# Substitutions in a minibinder against the ucdA carrier domain

The target is the carrier domain of nonribosomal peptide synthetase ucdA from Aspergillus ustus.

Target sequence: APENEFERDLLAAVIDSLGPLDEDEFGVDTPILDLGITSIELIKLKKDLEASLRLHRDIPLITLLTHPTVRDLGTALRKLQ

Starting binder sequence: SEAAKKALVEEYEGDFLTIANYFIGATGSPKLKRELKDLRAEVKRKLREAKGNSEQIAILLKGLDILFPIVKRVKAHMKAEANN

Modelled complex:
Amino acid sequence: APENEFERDLLAAVIDSLGPLDEDEFGVDTPILDLGITSIELIKLKKDLEASLRLHRDIPLITLLTHPTVRDLGTALRKLQ
Amino acid sequence: SEAAKKALVEEYEGDFLTIANYFIGATGSPKLKRELKDLRAEVKRKLREAKGNSEQIAILLKGLDILFPIVKRVKAHMKAEANN
């Protein structure tokens, strides 16, 4: 479960970006790559998060791979705010 | 437009190489390191042979699609090493 409001907002933004997800199968600790997404979908996620979260800098695509869960990504992205 | 396509090529090539190079350096698995190096070389070769920006975009997106499962395997191997 999300431990703070940023994690909650980030989880919602990921779900909105990737389209319909089985909410029983995806949470803050679920690795995003386990969803079987394509390169296009990961690139879309990056851009959707940049727009939704009003970040100071672009999210490097590698960040999504090195911080693959919403929880890990939330920690990394707070540094880009 | 062709300018827009060229900008995408530059972005995707940068993304692909940054990710590949990072995990080549990070993995302690000789097998996975070779797989990453072979993919990197194959993508570079295909980009040199491509006949325009649209083909280069397709090559890079396919390269990323192949790269992601290898990255998953690198991360799993690194986790196993850390637990030993």

All structures and outcomes here are predicted by a model, and none has been tested experimentally.

## 1. What does I19->V do in the binder's first helix?

The mutant ranks better than the starting design and becomes the parent sequence. Valine touches the same hydrophobic target residues as isoleucine: L61, I62 and L65. Elsewhere, binder E11 gains a salt bridge to target K46, while binder L61 loses its backbone hydrogen bond to target S39. The smaller side chain may let the helices settle differently.

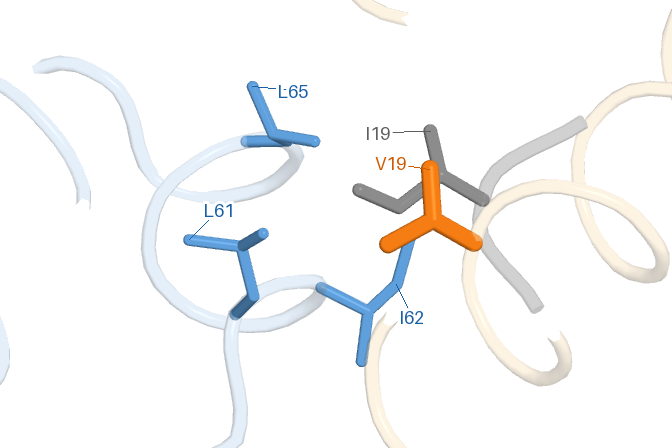
I19->V, with the old side chain in gray, the new one in orange, and target L61, I62 and L65 in blue. In every panel, a dashed line is a polar contact in that particular model; a bond that most other predictions lack is treated as absent in the text.

## 2. How does F68->I fare in the third helix?

The ranking is about the same, and the parent sequence keeps F68. The phenylalanine ring spans target L33, T38, S39, L42 and L65, whereas isoleucine reaches only L42. New contacts, including binder F23 with target T66 and binder L64 with target S39, may offset the loss.

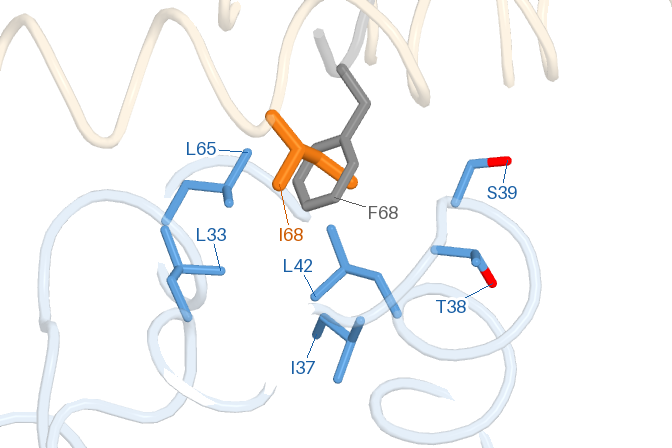
F68->I among target L33, I37, T38, S39, L42 and L65.

## 3. What follows from E11->L in the first helix?

This substitution is expected to reduce affinity and is dropped. Binder E11 forms salt bridges with target K46 and K47, though it also lies near the acidic E50 and D58. Leucine only grazes K46 and D58, so losing the attraction probably costs more than removing the repulsion gains.

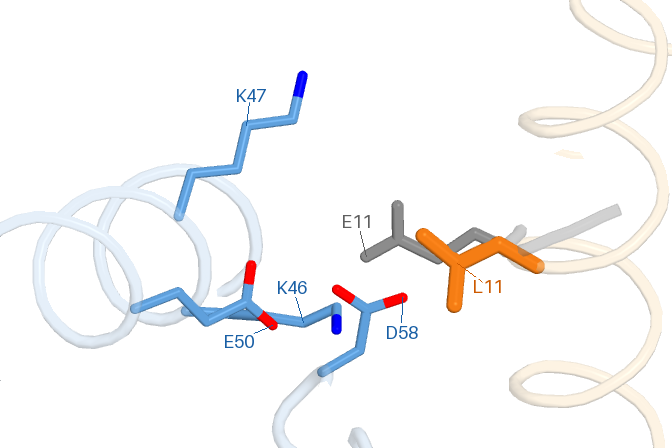
E11->L near target K46, K47, E50 and D58.

## 4. How does the binder respond to F68->Q?

It ranks far worse, so F68 stays. The model cannot place this mutant reliably, leaving its contacts unknown. A polar amide is probably a poor replacement for a ring that covers target L33, L42 and L65.

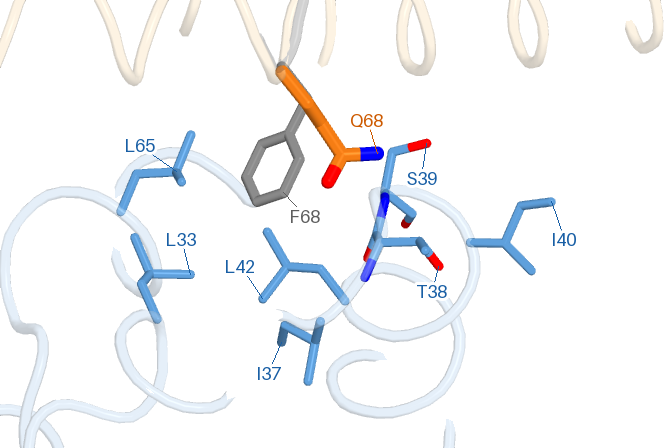
F68->Q, laid onto the parent's pose, with target L33, I37, T38, S39, I40, L42 and L65.

## 5. What does F68->R do at the same site?

By the model, this mutant is far less likely to bind, and it is set aside. Again, no dependable pose emerges. Arginine is long enough to reach the target leucines, but burying its charge among them would presumably be costly.

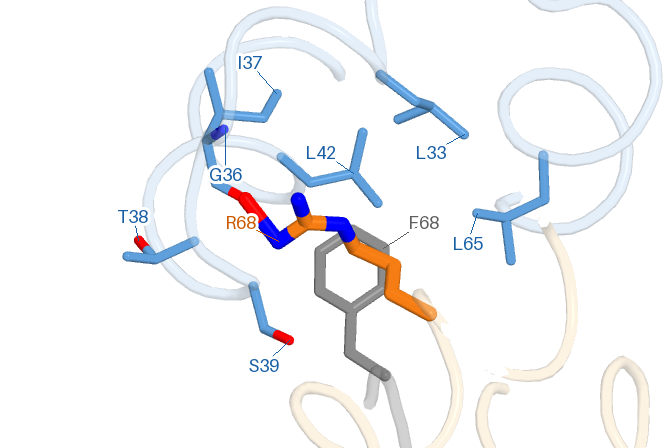
F68->R with target L33, G36, I37, T38, S39, L42 and L65.

## 6. What happens with K72->L, a turn further along the third helix?

The mutant comes out ahead in the prediction, and L72 joins V19 in the parent sequence. Lysine only brushes target I37, and leucine makes similarly light contact with target L33. A nonpolar side chain may suit these hydrophobic neighbors better, though such faint contacts explain little.

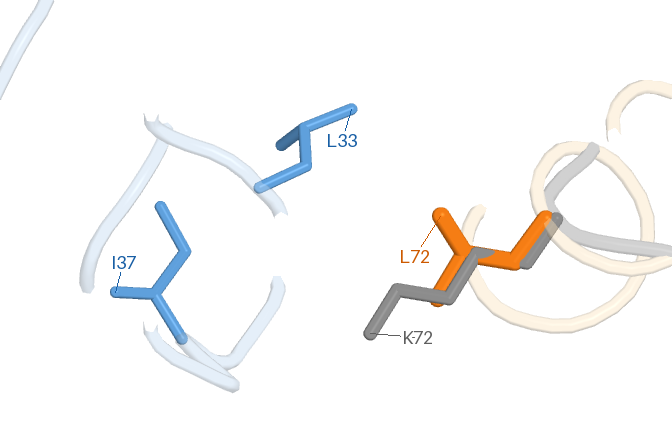
K72->L beside target L33 and I37.

## 7. With L72 in place, what is the effect of V19->I?

Restoring isoleucine ranks worse, so V19 is retained. Both residues rest against target L61, I62 and L65, but the mutant loses a salt bridge between binder D15 and target K46. As in the first comparison, one extra carbon appears to alter how the helix sits.

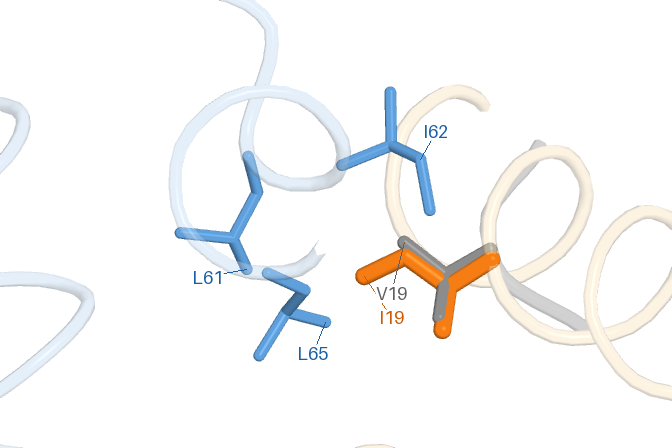
V19->I against target L61, I62 and L65.

## 8. And how does F68->I fare alongside L72?

This time it comes out far behind in the prediction and is rejected. The ring's broad contact again shrinks to target L42 alone, and gains elsewhere, such as binder Y12 against target I43, apparently do not compensate. The parent sequences of the two I68 mutants differ only at position 72, so a substitution tolerated in one setting can be costly in another. The contacts do not show why.

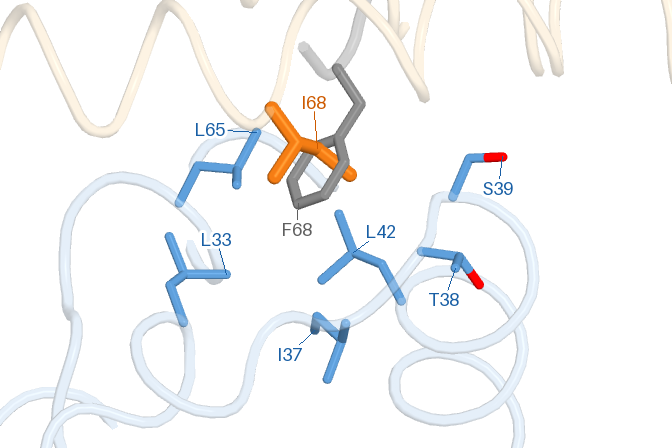
F68->I in the L72 binder, with target L33, I37, T38, S39, L42 and L65.

## 9. What does K75->W do toward the end of the third helix?

It is expected to reduce affinity greatly, and the parent sequence is unchanged. Lysine touches target L33 and hydrogen bonds to the backbone of target L65. Tryptophan keeps that bond and trades L33 for target T66 and P68, while binder E11 loses its salt bridges. The bulky double ring may be hard to accommodate here.

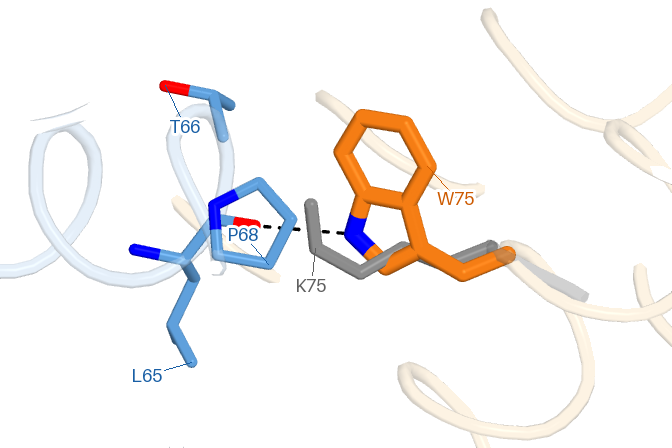
K75->W near target L65, T66 and P68, with the old binder laid onto the new pose.

## 10. Where does F68->L leave the design?

The mutant ranks far worse and is discarded. Leucine retains contact with target L42 and L65 but gives up L33, T38 and S39. Being hydrophobic seems insufficient here without the reach of the flat aromatic ring.

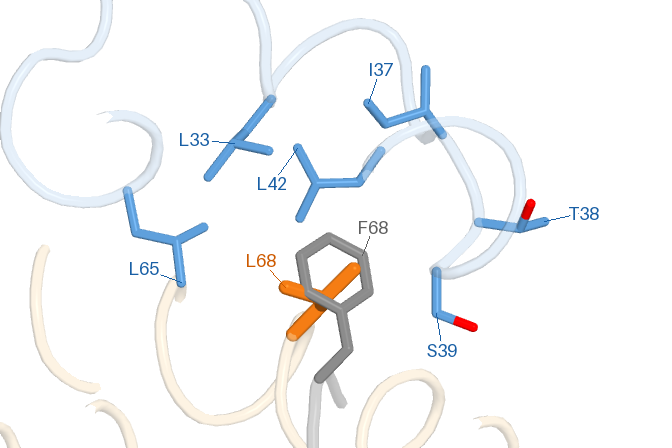
F68->L among target L33, I37, T38, S39, L42 and L65.

## 11. What does K75->H do?

The model finds this mutant more likely to bind, and H75 enters the parent sequence. Histidine preserves the hydrogen bond to the backbone of target L65 and lies against T66 and P68 instead of L33. Binder Y12 and F23 gain contacts with target I43 and T66, respectively, while binder E11 loses its salt bridges.

Tryptophan makes much the same contacts with the opposite outcome, so these alone cannot explain the gain. The smaller ring may simply fit with less strain.

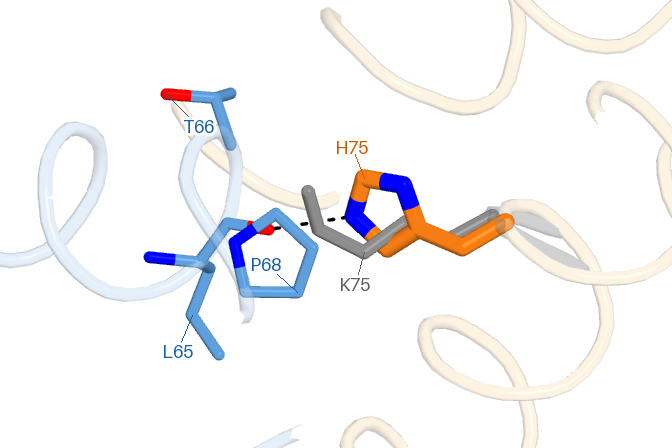
K75->H near target L65, T66 and P68, with the old binder laid onto the new pose.

## 12. How does Y22->W fare in the first helix?

It comes out about level in the prediction, so Y22 stays. Either aromatic side chain lies against target I62 and T66, and the larger one finds no new partner.

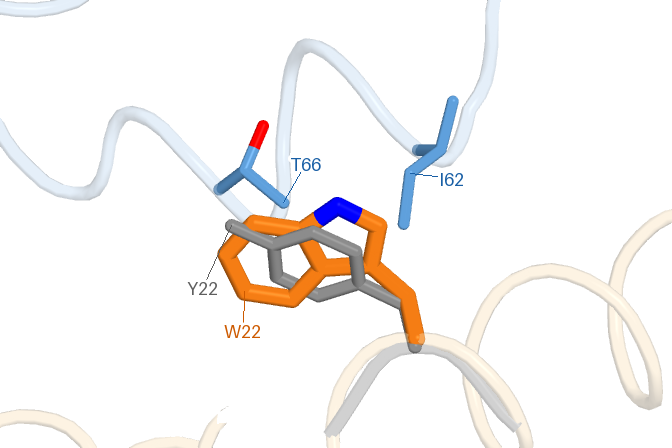
Y22->W against target I62 and T66.

## 13. What follows from D65->T in the third helix?

A large drop in affinity is expected, and the substitution is not kept. Binder D65 hydrogen bonds to both the backbone and the side chain of target S39, whereas threonine keeps only the side-chain bond. Binder L61 also loses its bond to S39, and binder F23 parts from target L65 and T66, although the binder's E11 salt bridges return. Aspartate's two carboxylate oxygens probably anchor this region in a way one hydroxyl cannot.

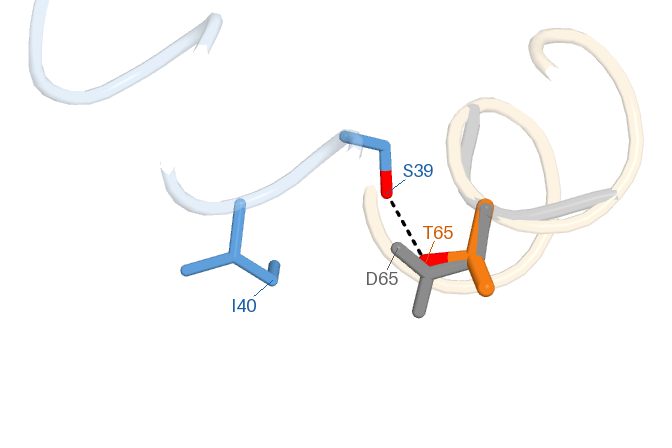
D65->T beside target S39 and I40, with the old binder laid onto the new pose.

## 14. What happens next door with L64->R?

The mutant falls far behind in the prediction, so L64 remains. Leucine sits against target S39 and L61, while arginine meets target I43 instead. The contacts of binder Y12 with target I43 and binder F23 with target T66 disappear, suggesting that the long, charged side chain disturbs the fit of both helices.

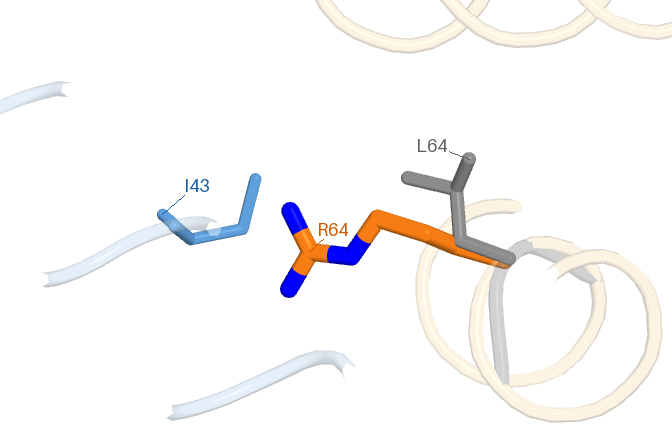
L64->R near target I43, with the old binder laid onto the new pose.

## 15. What is the effect of T18->W in the first helix?

It ranks worse, and the parent sequence keeps T18. Both side chains touch only target I62, so the added bulk brings no new partner. The contacts offer no clear reason for the decline.

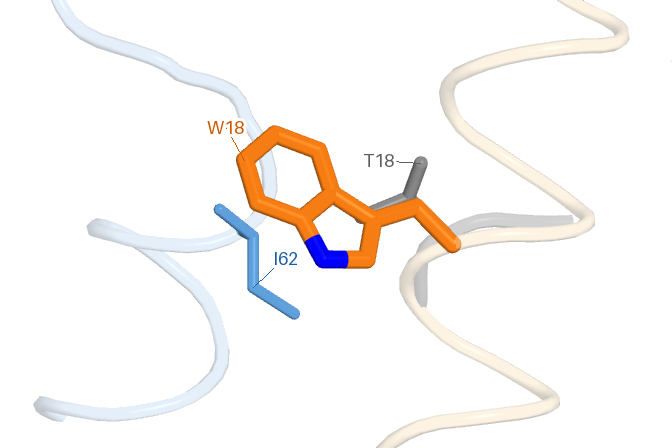
T18->W beside target I62.

## 16. How does the binder respond to L64->D?

It is far less likely to bind, by the model, and L64 is retained. The predicted placement is too uncertain to read contacts from. Aspartate would put a charge where leucine meets target S39 and the hydrophobic L61. Together with the arginine mutant, this suggests that neither charge suits the site.

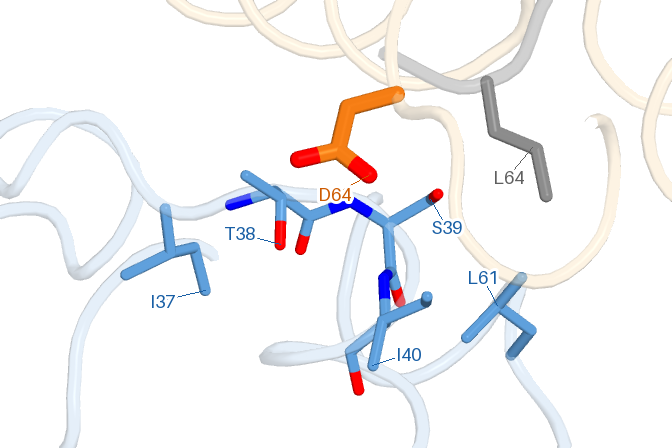
L64->D, laid onto the parent's pose, with target I37, T38, S39, I40 and L61.

## Which design ranks best overall?

The binder carrying I19->V, K72->L and K75->H ranks far better than the start, and its interface is predicted with confidence.

Final sequence: SEAAKKALVEEYEGDFLTVANYFIGATGSPKLKRELKDLRAEVKRKLREAKGNSEQIAILLKGLDILFPIVLRVHAHMKAEANN

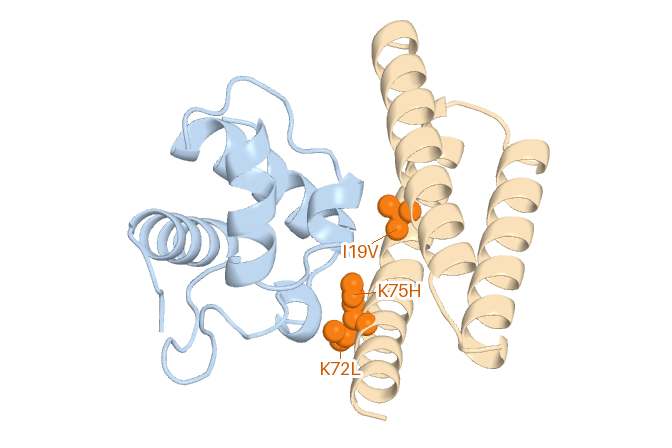
The whole final complex, with the target in pale blue, the binder in pale orange, and the side chains that differ from the start as orange spheres.

## What does this target want from a binder?

The predictions favor a largely hydrophobic face on two helices, held by a few hydrogen bonds. On the binder's third helix, they favor phenylalanine at 68 to span target L33, L42 and L65, with leucines at 64 and 72. In the final complex, binder L72 touches target P31, L33 and D34, and binder V71 meets target L33 and L65. The preferred polar anchors are aspartate at 65, bonded to target S39, and histidine at 75, bonded to the backbone of target L65.

On the first helix, the predictions favor a compact valine at 19 and accept tyrosine or tryptophan at 22. With binder T18 and F23, these cover target I62, L65 and T66. Glutamate ranks above leucine at 11 where it pairs with target lysines, though the best design lacks those salt bridges.

The model disfavors charge at binder position 64, polar or charged residues at 68, threonine at 65, and tryptophan at 18 or 75. Smaller hydrophobic residues at 68 at best break even, and with L72 present they rank far worse.